# Mutating an antibody Fv against a PemK/MazF toxin

Our target was a type II toxin-antitoxin system PemK/MazF family toxin from Betaproteobacteria.

Target sequence: MYEAGSIVLIPFPFSDLSSSKRRPVLMLTTADARNDFIAMPLTSKPQPSPSLALTAGPLPEGGHLPLASWIKTDTAFSLSTTQVIKTLGRISEENRIYCVQQFCRYLRQGR

Starting Fv, with each chain numbered sequentially: VH: EVQLQQSGPELVKPGASVKISCKASGYTFTEYFMNWVKQSHGKSLEWIGNIDALNGGTSYNQKFKGKATLTVDKSSTTAYMELRSLTSEDSAVYYCTRLGDWPDTLDYWGQGTTLTVSS VL: DIVMTQSHKFMSTSVGDRVSITCKASQDIVHKIAWYQQKPGQSPKLLIYSASNRHTGVPDRFTGSGSGTDFTFTISSVQAEDLAVYYCQQLDKDPLTFGGGTKLEIK

Structure prediction before any mutation:
Amino acid sequence: MYEAGSIVLIPFPFSDLSSSKRRPVLMLTTADARNDFIAMPLTSKPQPSPSLALTAGPLPEGGHLPLASWIKTDTAFSLSTTQVIKTLGRISEENRIYCVQQFCRYLRQGR
Amino acid sequence: EVQLQQSGPELVKPGASVKISCKASGYTFTEYFMNWVKQSHGKSLEWIGNIDALNGGTSYNQKFKGKATLTVDKSSTTAYMELRSLTSEDSAVYYCTRLGDWPDTLDYWGQGTTLTVSS
Amino acid sequence: DIVMTQSHKFMSTSVGDRVSITCKASQDIVHKIAWYQQKPGQSPKLLIYSASNRHTGVPDRFTGSGSGTDFTFTISSVQAEDLAVYYCQQLDKDPLTFGGGTKLEIK
């Protein structure tokens, strides 16, 4: 159902269940036994490095991105699949691995 | 084809209440928020509030708190807005409109319901 | 509340002309603006989202631009059927707020 590399919508702010706001996140992992996965946020505001730019339009492994976006590869957090509203599509395995590598590089630098 | 079909025009007396319906079709109703917008004669559009079609959670423009109550019926894929304690200032055209997933936008609109409050 | 200001309430143009309608936000909304067309007797219709993206089925002559606080909606070659009121709207913060509208008349 939820594959690693999927871009999914979650409520935002995460703690505000009355909010109509929804935001895309990248699933770095599939769900574990507790239905948790590791995610990176997307933003439509241009971002400096470390980030990965995504163009609007068809996604490599299916689906559609309606607005050009940047994956913030310096930020990762845990979410539950119960918070996922819908799937927009899926990025390439190559780009998923790139995001993981950028995050690990960022962490090694300690900055 | 996404369609939002609203109930017909209403002519009511001051002090009464009215309940306007918005029947949705062509999409999965519970995946989207429904919004309501007021358009007064000679005035711009005003956002009233929204409702989560999945769980019934609401958010209101402070101006309309106490005036409007939003509800949904998932089984009939219908959103409702009740306006209470009507005055002539409530005379307007009211729209239901769907909030798209992302990026946020009001992507489909009902045909509008004209409310006339006449003493 | 974020105030959306359309400086021109009324604009007159001719078929084939280029027309631009401006909208100013009272604070930075990045690109979180939509443009709607409301023809006489009809409900609003979404044309442009996120400042510059056309909604499905919207003709190429309709474009949008800008970011931050200053936004522009342009019709590159006006058609007779473009007689309408055009509204901008911010979707950055609740309450959602609309511009006052710009009525486009076609000579």

Every structure and binding effect here was computed, and none was measured.

## Round 1: heavy F33W, light K32Y

This pair vs. the starting design, our first template: predicted weaker. Heavy Phe33 had rested against target Ser19 and Ser20, while light Lys32 sat near the like charge of target Arg23. You might expect removing that repulsion to help, but the variant could not be placed reliably, so the contacts offered no explanation.

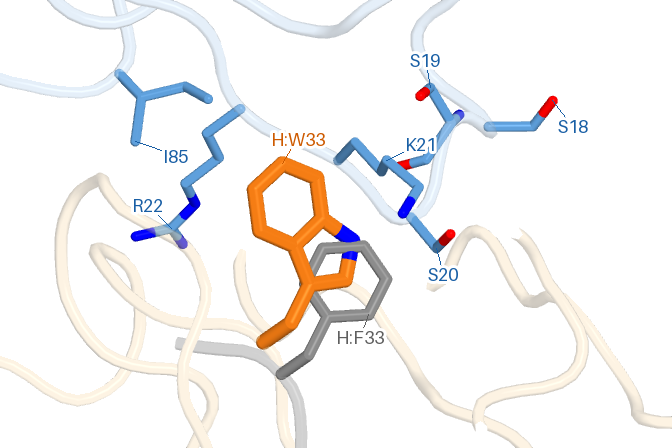
Heavy F33W near target Ser19 and Ser20, with the old side chain gray, the new one orange and target residues blue. The close-ups each come from a single predicted structure, whose polar contacts are dashed; the text goes by what most predictions agree on, which may be fewer bonds.

## Round 2: heavy Y32I, light Y49F

Next came a variant replacing two tyrosines, and its computed binding was weaker than the template's. Heavy Tyr32 had hydrogen-bonded to target Lys86, and light Tyr49 to the backbone of target Pro66. Neither replacement had a hydroxyl, which may explain the loss, though no dependable structure emerged.

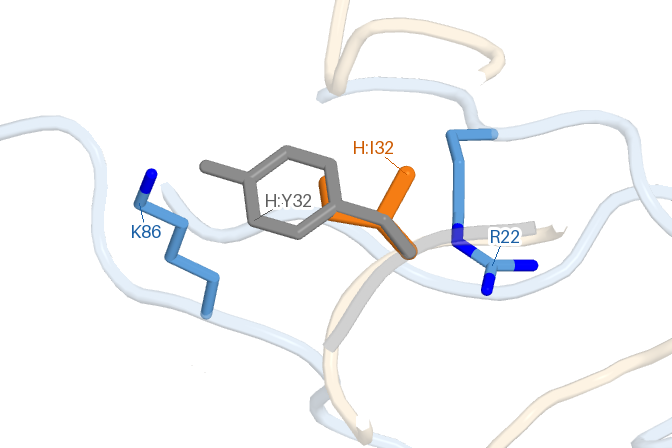
Heavy Y32I with target Arg22 and Lys86.

## Round 3: heavy F33Y, light N53Y

This variant was predicted to bind the target better. In CDR-L2, light Asn53 had only grazed target Pro66 and Leu67. The larger tyrosine packed against target Ala56 and Leu67 and hydrogen-bonded to the Ala68 backbone, a plausible match for a loop offering both nonpolar surface and polar backbone.

In CDR-H1, heavy Tyr33 leaned on target Lys21 instead of the serines. Light Lys32 no longer sat close to target Arg23, and light Ser50 eased off target Leu67. Either mutation could have driven the gain, and both entered the template.

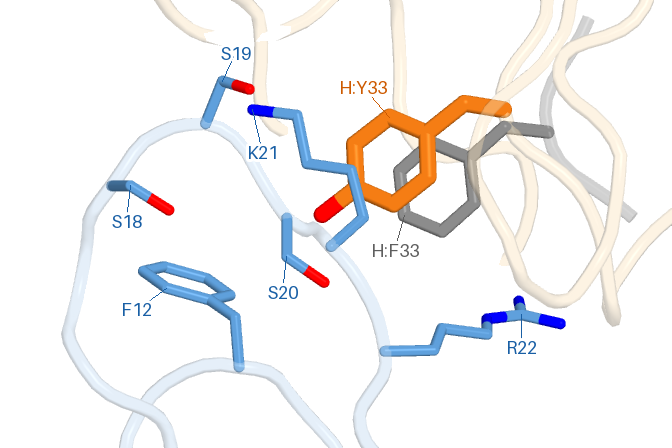
Heavy F33Y with target Ser19, Ser20, Lys21 and Arg22.

## Round 4: heavy T105D, light V30D

These two aspartates vs. the template: far weaker in the prediction. Neither heavy Thr105 in CDR-H3 nor light Val30 in CDR-L1 had touched the target consistently, and the variant found no convincing placement. The contacts did not explain this one.

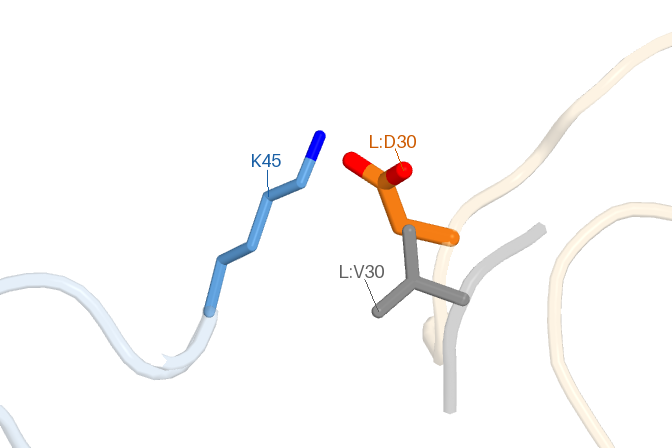
Light V30D with target Lys45.

## Round 5: heavy T30G, light Y49P

For this variant, modelled binding was far weaker than the template's. Heavy Thr30 had no lasting contact, but light Tyr49, a framework residue, both packed against target Pro66 and bonded to its backbone. Proline could not supply that bond and might have distorted the framework. Without a reliable complex, that remained a guess.

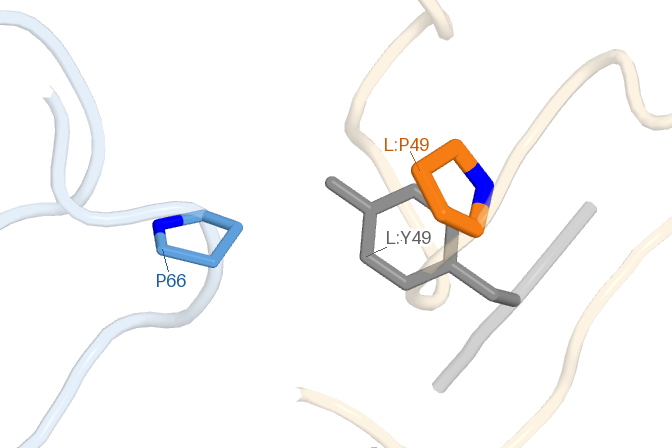
Light Y49P with target Pro66.

## Round 6: heavy P103F, light D94S

The variant was expected to bind far worse. Heavy Pro103 in CDR-H3 had covered target Pro66 and Leu67, whereas phenylalanine reached only Pro66. Light Asp94 had brushed target Ser19, and its replacement made a backbone hydrogen bond with target Asp16.

The binder also shifted, with heavy Asp52 taking over from heavy Asp101 in a salt bridge to target Arg22. Perhaps the compact, rigid proline had held CDR-H3 in a shape that fitted.

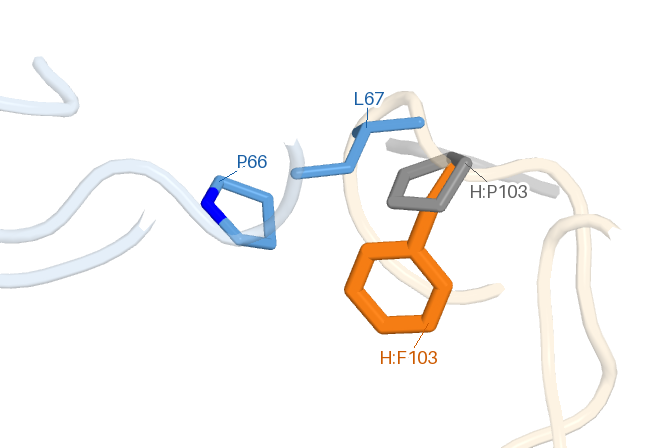
Heavy P103F with target Pro66 and Leu67.

## Round 7: heavy D101L, light L91F

This pair vs. the template: predicted stronger. Notice what was given up. Heavy Asp101 had formed salt bridges with target Arg22 and Lys86, and both disappeared, as did heavy Tyr32's hydrogen bond to Lys86.

Leucine kept the packing against target Leu9 and Lys86, so a nonpolar side chain may have suited this spot by avoiding the cost of stripping water from a charge. Meanwhile, in CDR-L3, the backbone hydrogen bond at light position 91 moved from target Ser19 to Lys21. The two effects could not be separated, and both mutations were kept.

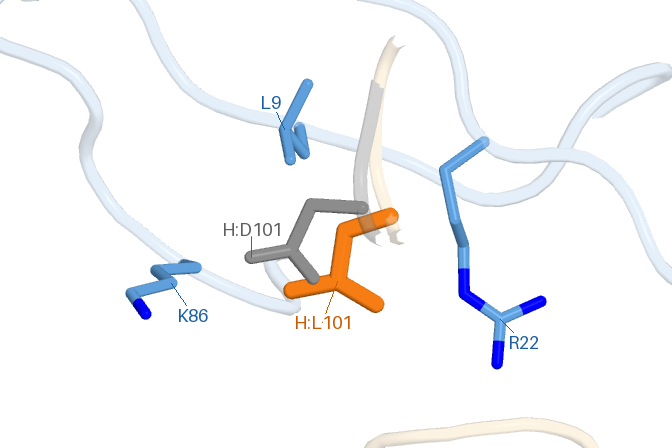
Heavy D101L with target Leu9, Arg22 and Lys86.

## Round 8: heavy E31V, heavy W102F

Here both mutations fell in the heavy chain, and computed binding was far weaker than the template's. Heavy Glu31 had only skimmed target Arg22 and Ile85, but heavy Trp102 had nestled among target Leu9, Pro24, Pro66, Leu67 and Leu88. A smaller ring probably covered that hydrophobic patch less well, although there was no trustworthy structure to inspect.

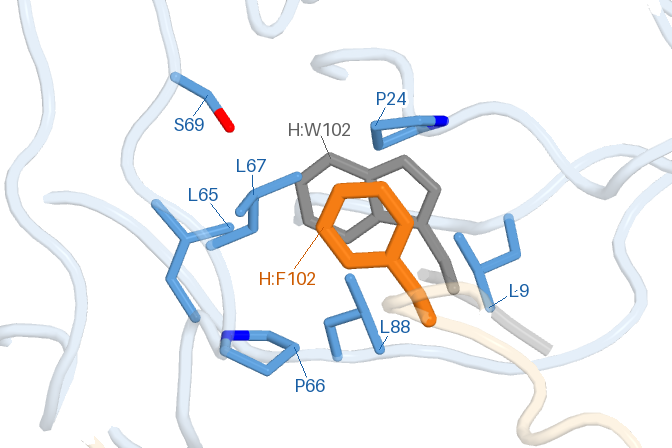
Heavy W102F with target Leu9, Pro24, Pro66, Leu67 and Leu88.

## Round 9: light F91W, light D92K

This variant was predicted to bind about as well as the template. Light Trp91 made its backbone hydrogen bond with target Ser19 instead of Lys21. Light Asp92 had hardly reached target Lys21, while the lysine bonded to Ser19, backbone to backbone.

Heavy Asp104 and light Asp94 gained packing against target Ser20 and Ser19 respectively, but heavy Leu101 lost target Leu9. The changes may have cancelled out, and the template stayed.

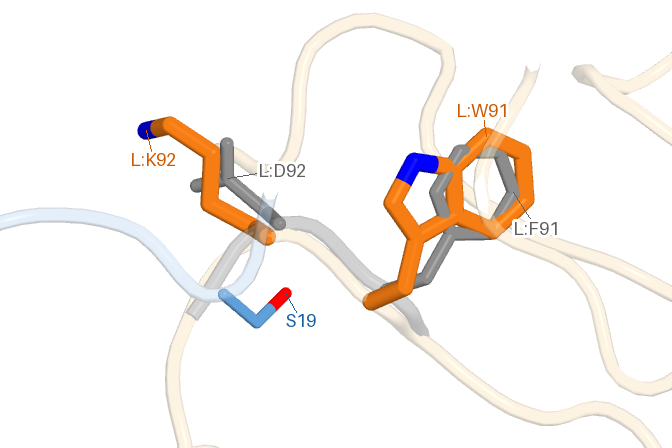
Light D92K and F91W with target Ser19.

## Round 10: heavy T105D, light F91H

These mutations vs. the template: stronger, as modelled. Light His91 moved the backbone hydrogen bond from target Lys21 to Ser19, and light Asp92 added a bond between its backbone and Ser19's. Heavy Asp105, like the threonine, had no persistent contact, but neighbouring Asp104 now packed against target Ser20 and hydrogen-bonded to it.

The benefit may therefore have been indirect, through better seating of the loops. Both mutations joined the template. Looking back, this made light V30D the likelier culprit in round 4, though the backgrounds differed.

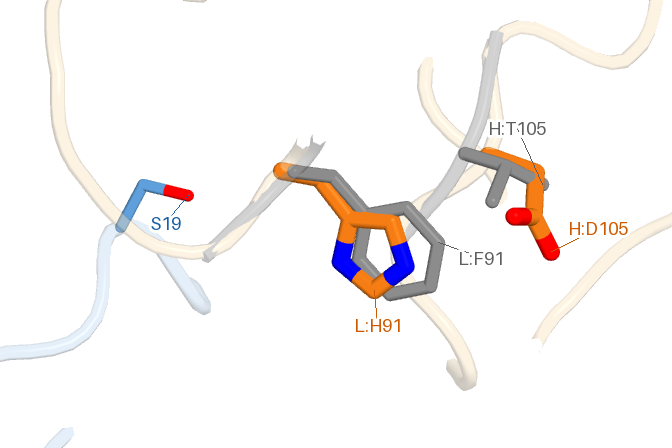
Light F91H and heavy T105D with target Ser19.

## Round 11: heavy W102Y, light H91L

With this pair, predicted binding was weaker than the template's. Heavy Tyr102 kept most of tryptophan's partners and added a hydrogen bond to target Ser69, but lost target Leu65. Light Leu91 switched its backbone bond from target Ser19 to Lys21.

Heavy Pro103 also let go of target Leu67, and heavy Asp104 lost its bond to target Ser20. New contacts, including a salt bridge from heavy Asp52 to target Arg22, apparently did not compensate.

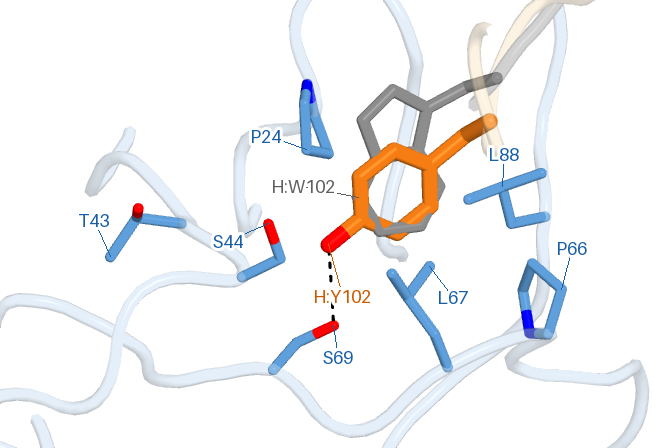
Heavy W102Y with target Pro24, Pro66, Leu67, Ser69 and Leu88.

## Round 12: heavy L99M, light H91F

The variant was expected to bind about equally well, so the template stood. Heavy Leu99 had packed against target Lys21, which methionine merely brushed, and heavy Asp104 lost hold of target Ser20. Light Phe91 preserved the backbone bond with target Ser19. That should make us wary of crediting round 10 to histidine, or to the Ser20 contacts, alone.

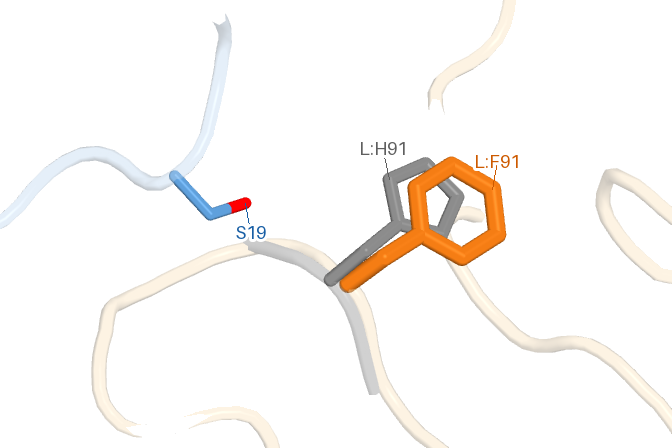
Light H91F with target Ser19.

## Round 13: light S50Y, light L96D

This light-chain pair vs. the template: computed to be weaker. Light Ser50 had scarcely met target Leu67, whereas tyrosine packed against both it and Ser44. Light Asp96 lost leucine's faint contact with target Ser19.

Heavy Asp104 gained a salt bridge to target Arg23, but heavy Tyr33 and Leu99 came off target Lys21, and heavy Leu101 off target Lys86. The added bulk, or a charge near where the antibody chains meet, may have unsettled the heavy-chain contacts.

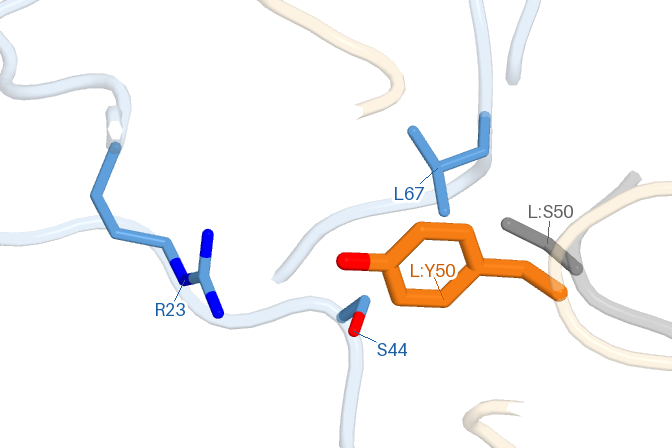
Light S50Y with target Arg23, Ser44 and Leu67.

## Round 14: heavy P103I, light Y53K

For these mutations, modelled binding was far weaker than the template's. Heavy Ile103 retained proline's contacts with target Pro66 and Leu67. Light Lys53, however, only grazed target Ala56, giving up tyrosine's packing and its bond to the Ala68 backbone. The binder shifted, and heavy Trp102 lost target Leu9 and Leu88. Losing the light-chain ring, the rigid proline or both could have loosened that anchor.

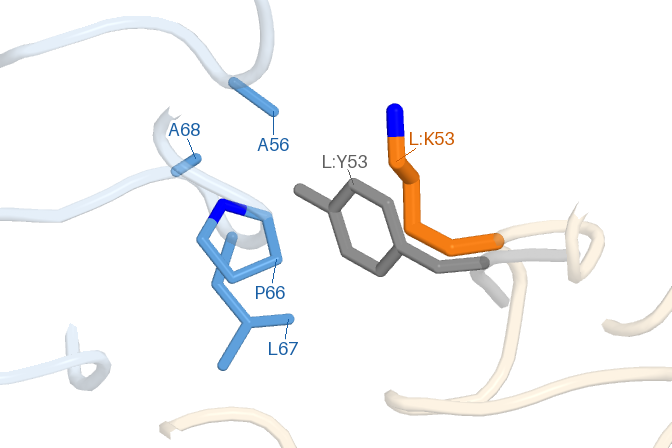
Light Y53K with target Ala56, Pro66, Leu67 and Ala68.

## Round 15: heavy W102G, light L96K

This variant was predicted to bind far worse, and no credible complex emerged. Glycine removed the entire heavy Trp102 side chain from the target's hydrophobic patch, while lysine put a charge where light Leu96 had lightly touched target Ser19. The missing ring was the obvious suspect, but both rounds that charged light position 96 had fared poorly too.

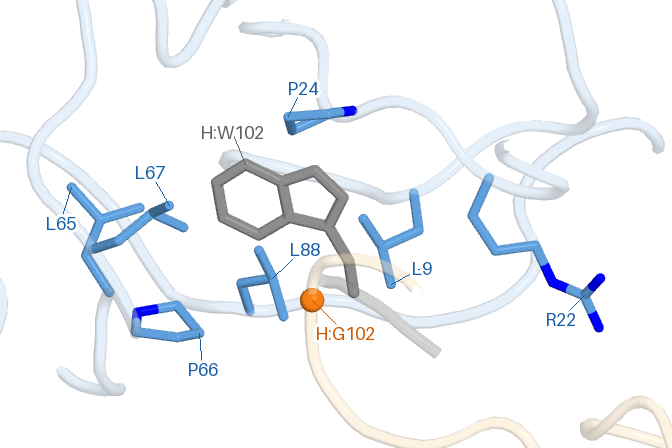
Heavy W102G laid onto the template's pose, with target Leu9, Pro24, Leu65, Pro66, Leu67 and Leu88.

## What this target wanted

The best design was the round 10 template, carrying heavy F33Y, D101L and T105D with light N53Y and L91H. It was predicted to bind far better than the start, with moderate confidence in its interface.

Final sequence: VH: EVQLQQSGPELVKPGASVKISCKASGYTFTEYYMNWVKQSHGKSLEWIGNIDALNGGTSYNQKFKGKATLTVDKSSTTAYMELRSLTSEDSAVYYCTRLGLWPDDLDYWGQGTTLTVSS VL: DIVMTQSHKFMSTSVGDRVSITCKASQDIVHKIAWYQQKPGQSPKLLIYSASYRHTGVPDRFTGSGSGTDFTFTISSVQAEDLAVYYCQQHDKDPLTFGGGTKLEIK

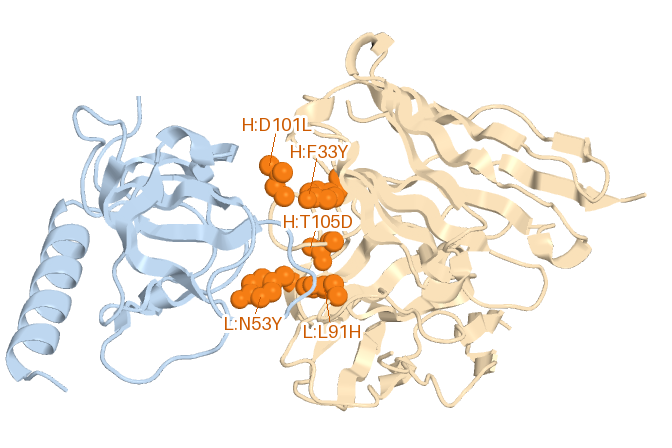
The final complex, with the target pale blue, the binder pale orange and side chains that differ from the start as orange spheres.

So what did the predictions favor, remembering that mutations always came in pairs? First came a nonpolar CDR-H3 tip: heavy Leu101 against target Leu9 and Lys86, a large tryptophan at heavy 102 across the hydrophobic patch, and compact heavy Pro103 against target Pro66 and Leu67. Beside it, they favored tyrosines at light 49 and 53, combining ring packing with hydrogen bonds to the target's backbone, while light His31 held target Ser44.

Along target Ser19 to Arg22, heavy Tyr33 and Leu99 supplied packing, and heavy Glu31 and Asp104 supplied hydrogen bonds. Light positions 91 and 92 made backbone bonds there and tolerated several side chains.

The predictions went against variants that shrank heavy Trp102, replaced heavy Pro103 or either of those light tyrosines, or put charge at light 30 or 96. They favored preserving the hydrophobic fit over collecting extra salt bridges.